# Substitutions in a minibinder against a Limosilactobacillus reuteri helicase

The target is a helicase from Limosilactobacillus reuteri, possibly a single domain of it: MGMKSDSPIIIKNDKGQFQLIDDTHHTLETKTAQRGLTIFAPYFEDPKQRIFKEDLTYVQLLELVKKLNRRLERKGLPEVETSNKFDQFVQQRQYYIKEQSQAGLTIKDGDPRWLHEFENFKKVVSQEITRPLKPEQEKASFFMTVMKRAANFSVPGAGKTAMMYGTFAYLSSSQVNEVDKLLVVSPLNAFAAWRTEFQEVFGSKRELYYLNMRDKKYNNNPGAIKHDWVQADVITINYESL

The starting design is a 72-residue minibinder: LSEEGNPVILFISVNGKDTVYFFDIKNEETLKELVRKVREGIKEMRKEPDPSDFIAIIMLERVLKEFFKEIR

This is the structural model for those sequences.
């Protein structure tokens, strides 16, 4: 039973960084391999020792492996072997993304497992808001409440502000009380929509305590932001160059 | 209100790409982790790097660090 690597070229993790090991006696250091390493330059922190940047995503690592294997094939060499730590890193990231996709799929399909929780969500939100969400927004708002601790969630299209306020209404309600603030980081031209939509969704049921981090009143008293933050429901921050 | 931190819903819109995080504002280290997660998430949504995304992410990092300093 052959459990040993038969590839002379290995990606492993050493002291918290991924490294490319070449046991082919400098096959990757020939003139052709050096030109190949040039196309890999964006991935290396230390090209001489072949240490990869620590901030690479799993997608970038897989693309690197794919590119490297093409060059090895042209040289008649075995494919690169990845260590257990490399494989675990990739698997954990893929599993995390798969779990998020699967939960969203089951909620979208109306899986009975989530039906009770969804009915409770709708009940709580209906007590907090005056303008009902559209059915699609309501499902998306519920999805975000389910995935909140692990969610890296891309919000599609129109109605995103109302959908966010559905989630905020639920989570900030006295019955749930898991958050009390919505922090919005966006271009400046979106801020008015967030304020207007709050007033439309919540109506007279909730007064808006709004904080714009770039408000001119803070120019001569920046410490007041800390005080105003305590009361704020919605805080906006623009990231654009001013 | 949180005794140890400030749990928030964080909506981030960068170059038409919208992401949502649930974040507990406690200290500068947790803020650095949030910025790292945002950077990784945006890179994963793109197959090719876009320089405007990197610029926007750098500006986002600066704004969040300023915000954190102001609310402590």
């Amino acid at each position: 039973m052959g459990m040993k690597s038969d590839s002379p070229i290995i990606i492993k993790n050493d002291k918290g960084q991924f490294q490319l090991i070449d046991d082919t006696h400098h096959t990757l250091e020939t003139k052709t391999a050096q030109r190949g390493l040039t196309i890999f330059a964006p991935y290396f922190e230390d090209p001489k020792q072949r240490i990869f940047k620590e901030d690479l995503t799993y997608v970038q690592l897989l693309e690197l492996v794919k590119k490297l294997n093409r060059r090895l094939e042209r040289k008649g060499l075995p494919e690169v072997e990845t260590s257990n730590k490399f494989d675990q890193f990739v698997q954990q990231r893929q599993y995390y993304i798969k779990e998020q996709s699967q939960a969203g799929l089951t909620i979208k399909d109306g899986d009975p497992r989530w039906l009770h929780e969804f009915e409770n969500f709708k009940k709580v939100v209906s007590q907090e808001i005056t303008r009902p969400l559209k059915p699609e927004q309501e499902k998306a708002s519920f999805f975000m409440t389910v995935m909140k601790r692990a969610a890296n969630f891309s919000v599609p299209g129109a109605g995103k502000t109302a959908m966010m306020y559905g989630t905020f209404a639920y989570l900030s309600s006295s019955q749930v009380n898991e958050v009390d603030k919505l922090l919005v980081v966006s271009p400046l031209n979106a801020f008015a929509a967030w304020r207007t939509e709050f007033q439309e969704v919540f109506g007279s049921k909730r007064e808006l305590y709004y904080l714009n981090m770039r408000d001119k009143k803070y120019n001569n008293n920046p410490g007041a932001i800390k005080h105003d933050w305590v009361q704020a429901d919605v805080i906006t921050i623009n990231y654009e160059s001013l | 209100l949180s005794e140890e931190g400030n749990p928030v819903i964080l909506f981030i819109s960068v170059n038409g790409k919208d992401t949502v995080y649930f974040f507990d504002i406690k200290n500068e280290e947790t803020l650095k982790e949030l910025v790292r997660k945002v950077r990784e998430g945006i890179k994963e949504m793109r197959k090719e790097p876009d320089p405007s995304d990197f610029i926007a992410i750098i500006m986002l990092e600066r704004v969040l660090k300023e915000f954190f300093k102001e609310i402590r």

Binder strand 1 pairs with a target strand, with I9, F11 and S13 making backbone hydrogen bonds to target K181, L183 and V185. On strand 2, D18 forms a salt bridge with target K160. Helix 2 lies against target W229, I237 and Y239.

All structures and binding outcomes here are computed, and none is measured. Each candidate is built on the reference, the best design so far, and substitutions always refer to the binder.

## 1. Positions 7, 9 and 11

Against the reference, P to W at position 7, I to K at 9 and F to Y at 11 are predicted to give a far poorer binder. No reliable pose emerges. I9 normally sits among target F168, L171 and L182, so burying a charge there is a plausible cause.

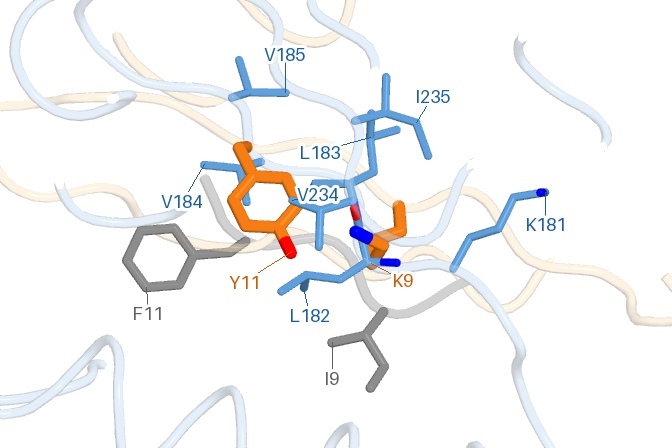
I to K at 9 and F to Y at 11, overlaid on the reference pose near target K181 to V185, with old side chains gray, new ones orange and target residues blue. Only one of the repeated predictions is pictured each time, with dashes for its possible hydrogen bonds; a bond that most other predictions lack is treated as absent in the text.

## 2. Positions 9, 13, 43 and 63

Introducing I to Y at position 9, S to F at 13, K to L at 43 and V to W at 63 sharply lowers predicted affinity. The binder's placement becomes uncertain. The aromatic rings may crowd the paired strand and helix 2, and leucine cannot keep K43's salt bridge to target D55.

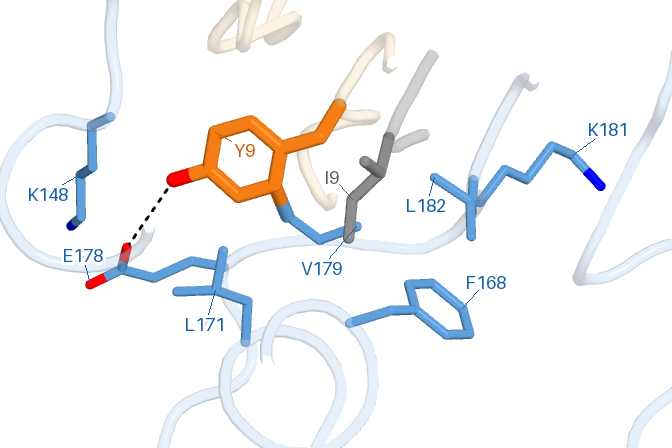
I to Y at 9, with target F168, L171, V179 and L182.

## 3. Positions 8, 9 and 20

The computed effect of V to Y at position 8, I to M at 9 and V to I at 20 is strongly unfavorable. Originally V8 touches target K181 and W229, and V20 meets target M144, F153 and M164. Longer side chains may not fit, but there is no dependable pose to check.

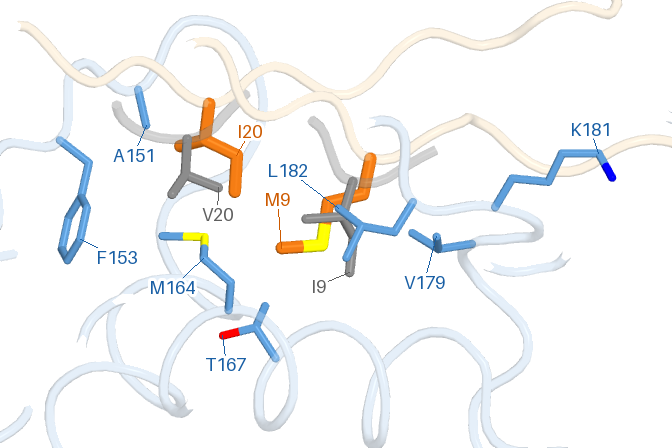
I to M at 9 and V to I at 20, with target F153, M164, T167 and L182.

## 4. Positions 6, 19 and 46

The candidate with N to L at position 6, T to K at 19 and R to K at 46 is predicted to bind more tightly and becomes the reference. N6 rested only on target W229, while L6 also reaches D180 and K181, perhaps because leucine suits the indole ring and lysine's hydrocarbon stem. Both new lysines merely graze the target.

The pose shifts: binder P7 gains a backbone hydrogen bond to target D180, and I9 leaves target T167 and L171. No single substitution can be credited.

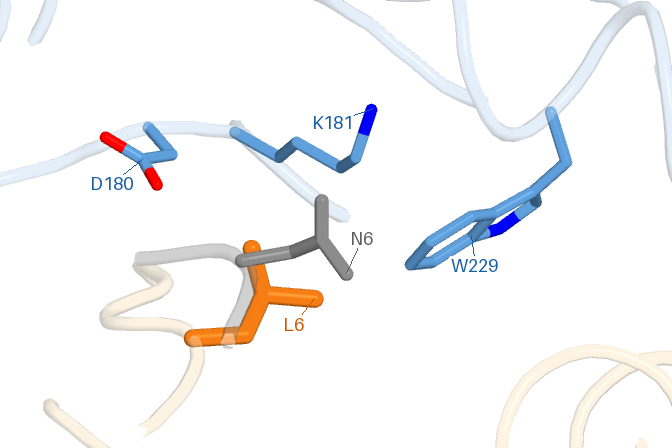
N to L at 6, with target D180, K181 and W229.

## 5. Positions 6, 9, 12 and 57

With L to N at position 6, I to L at 9, I to F at 12 and I to L at 57, predicted binding goes down. N6 gives up target K181 and W229, L9 trades target V179 for M164 and T167, and F12 stays on target V185. Helix 1 also loses its packing against target V185 and Y239 as the binder moves, which may contribute.

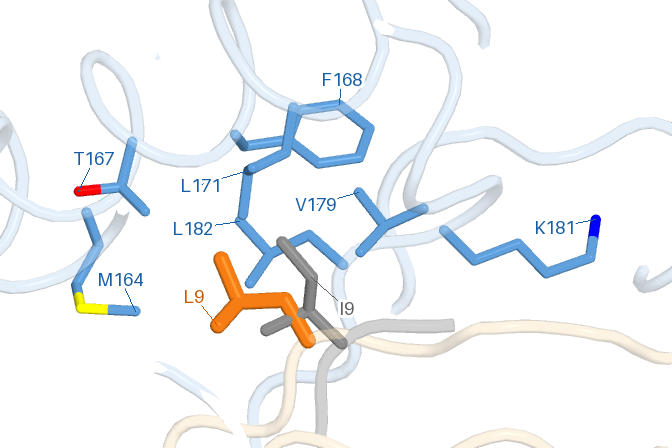
I to L at 9, with target M164, T167, F168 and V179.

## 6. Position 21

Y to F at position 21 is predicted to leave binding about unchanged. Without its hydroxyl, this strand 2 ring settles against target N152, and binder V20 picks up target F153. The added contacts bring no clear benefit, and the reference stands.

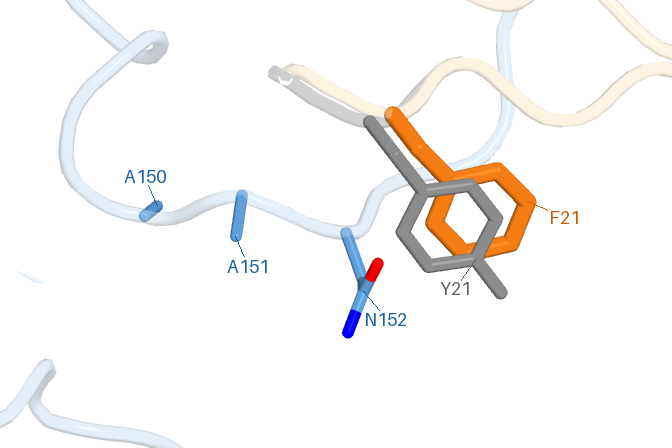
Y to F at 21, with target A150, A151 and N152.

## 7. Positions 20, 46, 60 and 67

Introducing V to L at position 20, K to Y at 46, L to Y at 60 and F to L at 67 greatly lowers modelled affinity. The complex has no trustworthy arrangement. In the reference, V20 meets target M144 and M164, L60 meets target I237, and F67 meets target W229 and V230, so several hydrophobic fits may be disturbed together.

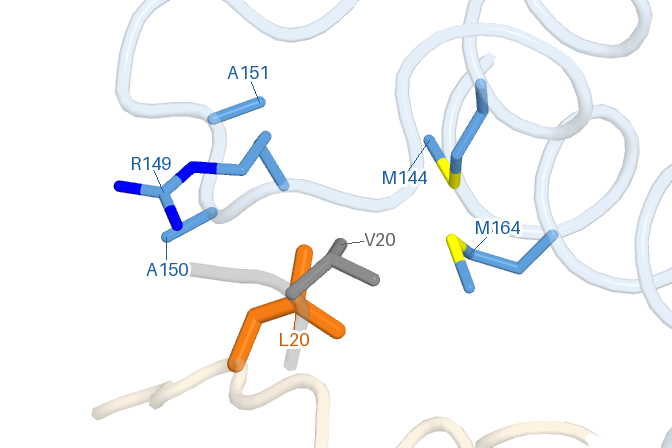
V to L at 20, overlaid on the reference pose near target M144 and M164.

## 8. Position 36

The computed effect of R to T at position 36 is essentially null, and it is not kept. Neither side chain on helix 1 holds a lasting contact with the target, which probably explains why the charge is dispensable.

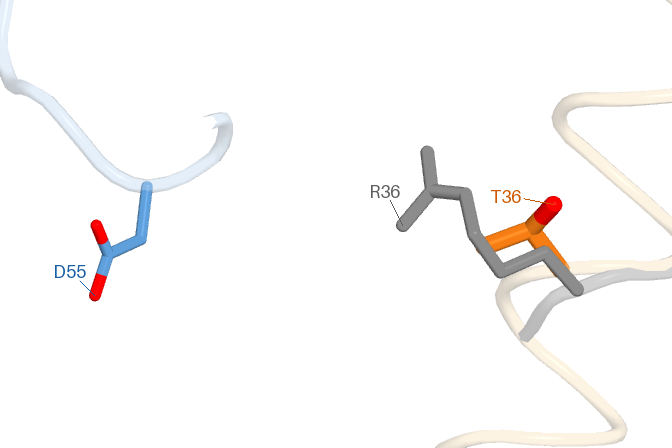
R to T at 36, with target D55.

## 9. Positions 18, 21, 22 and 56

The candidate with D to R at position 18, Y to H at 21, F to V at 22 and A to L at 56 is predicted to bind far less tightly. Its pose is unresolved. Arginine would put a positive charge where D18 pairs with target K160, and valine probably cannot cover target M144, K148 and L171 as F22 does.

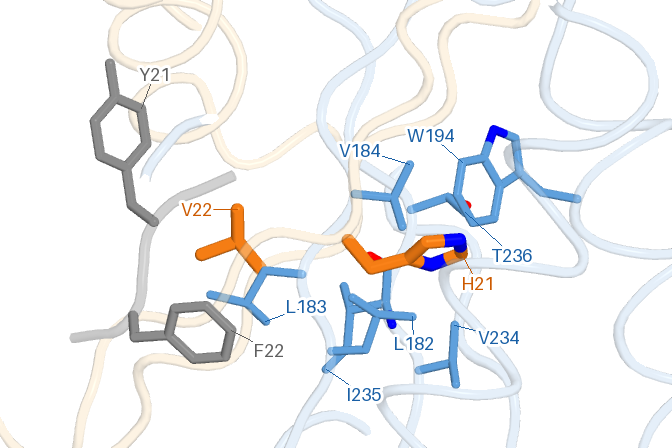
Y to H at 21 and F to V at 22, overlaid on the reference pose, with target L182, L183, V184 and W194.

## 10. Positions 11, 12 and 22

With F to M at position 11, I to W at 12 and F to Y at 22, expected binding falls steeply. No credible pose remains. Methionine removes the ring that F11 sets against target M164, V184 and W194, and tryptophan may be too bulky beside target V185, though the effects cannot be separated.

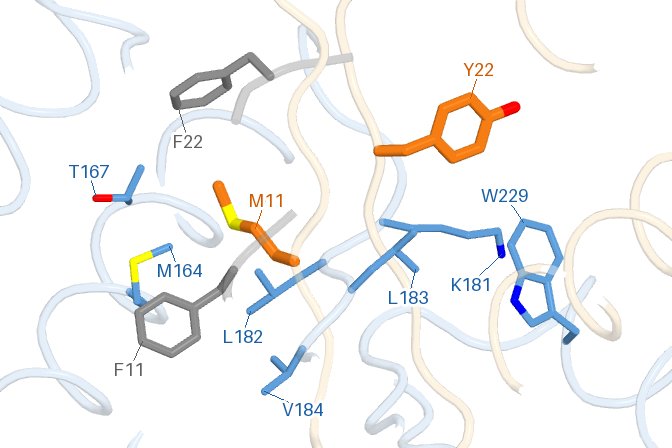
F to M at 11 and F to Y at 22, overlaid on the reference pose, with target M164, T167 and V184.

## 11. Positions 6, 34, 45 and 56

Against the reference, L to Y at positions 6 and 34, M to Y at 45 and A to T at 56 are predicted to give a much poorer binder. In the shifted pose, Y6 keeps target K181 but loses D180 and W229, while the other new residues make no stable contact. Helix 1, including position 45, comes away from target Y239, suggesting that the tyrosines fit badly.

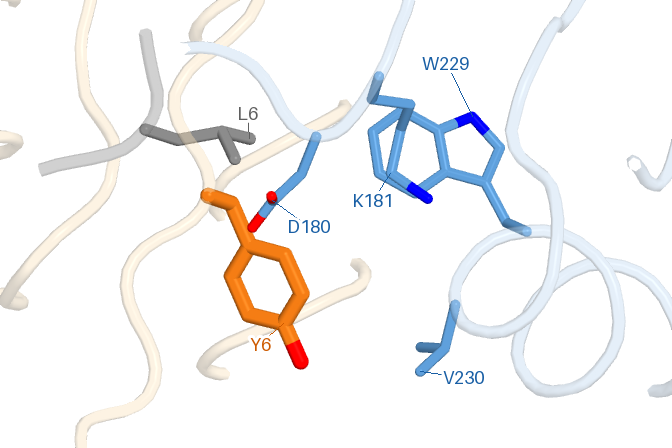
L to Y at 6, with target D180, K181 and W229.

## 12. Positions 8, 10, 60 and 63

Introducing V to W at position 8, L to M at 10, L to F at 60 and V to I at 63 lowers predicted affinity severely. W8 gains target W229, and M10 and F60 press on target L183. However, the binder shifts, L6 loses target K181 and W229, and position 63 loses target I225, K226 and W229. The added bulk seems to displace existing packing.

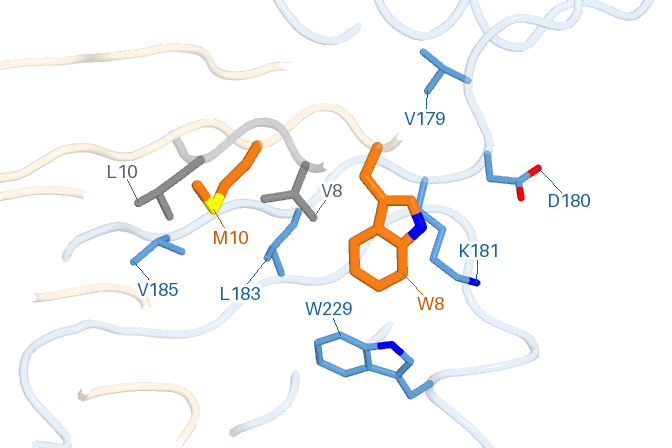
V to W at 8 and L to M at 10, with target K181, L183, V185 and W229.

## 13. Position 30

The computed effect of T to E at position 30 is favorable, making this the new reference. Neither residue on helix 1 engages the target, and elsewhere V8 loses target L183 while F67 loses target W229 and V230. The contacts do not explain the gain.

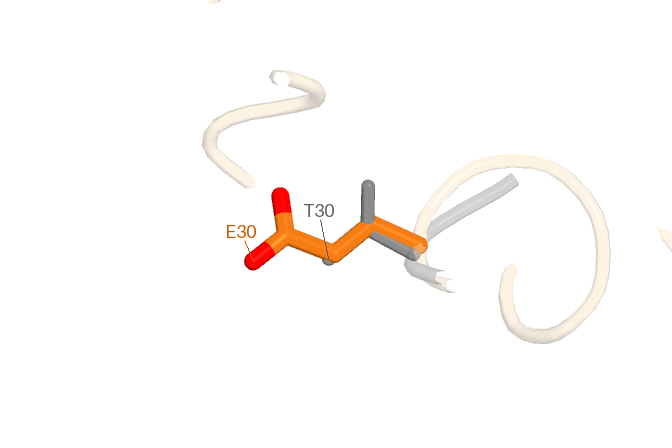
T to E at 30, with no target residue near enough to draw.

## 14. Position 21

On the updated reference, the candidate with Y to F at position 21 is predicted to bind less tightly. This time the ring finds no steady partner, although V8 and V20 gain target L183 and F153 respectively. The contacts leave the drop unexplained, but a previously neutral substitution can evidently fare differently in a new background.

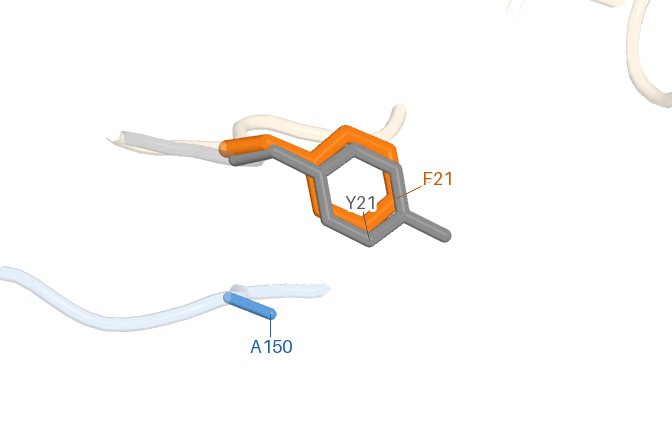
Y to F at 21 near target A150, with the old binder overlaid on the new pose.

## 15. Positions 3, 21, 56 and 68

With E to K at position 3, Y to F at 21, A to M at 56 and F to L at 68, predicted binding goes up, and all four are carried forward. On helix 2, A56 touched target M213 and I237, and M56 extends to R214 and N238 as well. F21 meets target N152, binder D53 hydrogen-bonds to the backbone of target E240, and positions 3 and 68 stay off the interface. Flexible methionine may fill space that alanine left open, but its contribution is not isolated.

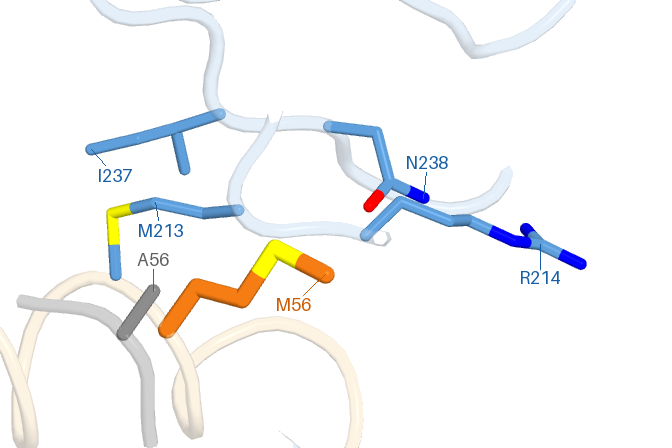
A to M at 56, with target M213, R214, I237 and N238.

## 16. Position 30

E to D at position 30 is predicted to leave binding much the same, so E30 stays. The shorter acid likewise has no target partner, while binder L10 and L60 lose target L183. Charge may matter more than length here.

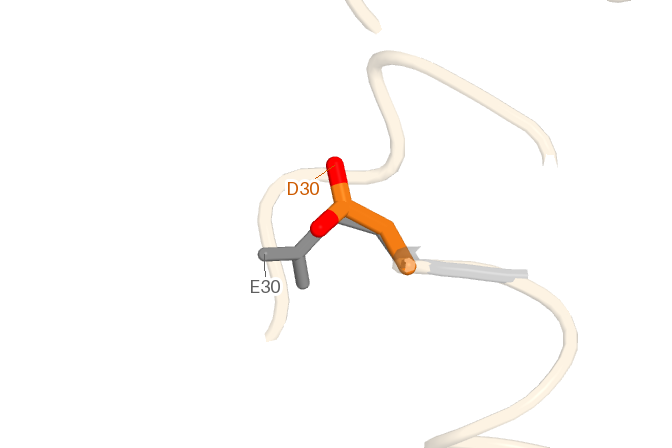
E to D at 30, with no target residue within drawing range.

## 17. Position 66

Introducing E to D at position 66 lowers predicted affinity, and the reference is retained. The salt bridge from helix 2 to target K226 survives, with added packing, but binder L6 loses target W229. The shorter acid may keep its partner at some cost to the wider fit.

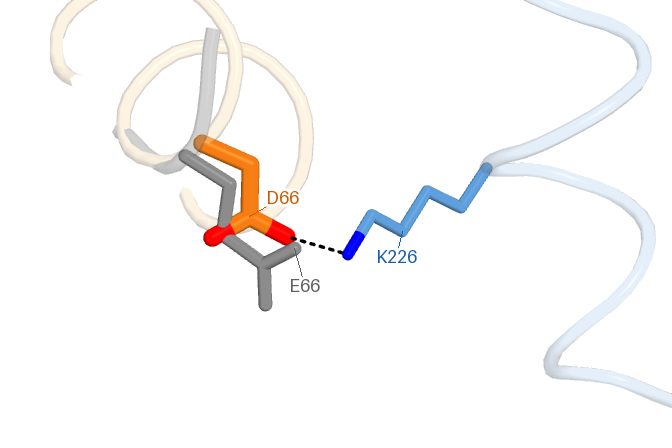
E to D at 66 beside target K226, with the old binder overlaid on the new pose.

## Final design and what the target wants

The best design is candidate 15, predicted to bind far better than the start: LSKEGLPVILFISVNGKDKVFFFDIKNEEELKELVRKVREGIKEMKKEPDPSDFIMIIMLERVLKEFLKEIR

It combines the substitutions of candidates 4, 13 and 15, and its interface is modelled with confidence.

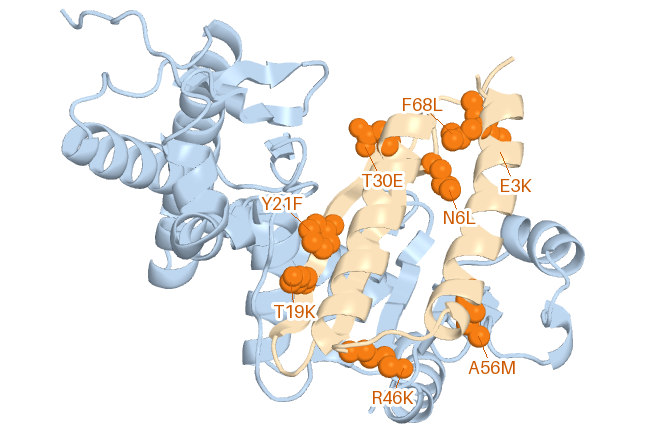
The final complex, with the target pale blue, the binder pale orange and side chains that differ from the start as orange spheres.

The predictions favor a binder strand paired through the backbone at positions 7, 9, 11 and 13 with the target stretch from D180 to V185. Its preferred side chains are hydrophobic: leucine at 6 against target K181 and W229, isoleucine at 9 against target F168 and L182, and phenylalanine at 11 against target M164 and W194. Strand 2 supports this with an acid at 18 for target K160, compact V20 and aromatic F22.

On the helices, the favored design uses aliphatic residues and methionine. V38, I42 and M45 cover target V185 and Y239, M56 reaches target M213 and I237, and M59, L60, V63 and L64 line the surface around target I225 and W229. Glutamate is preferred to aspartate at 66, opposite target K226, and an acid at 30 is favored without any direct contact.

The predictions argue against charge at 9, reversed charge at 18, and extra aromatic bulk along the paired strand or the helix faces. These warnings come from combined substitutions, so each remains tentative for any single position.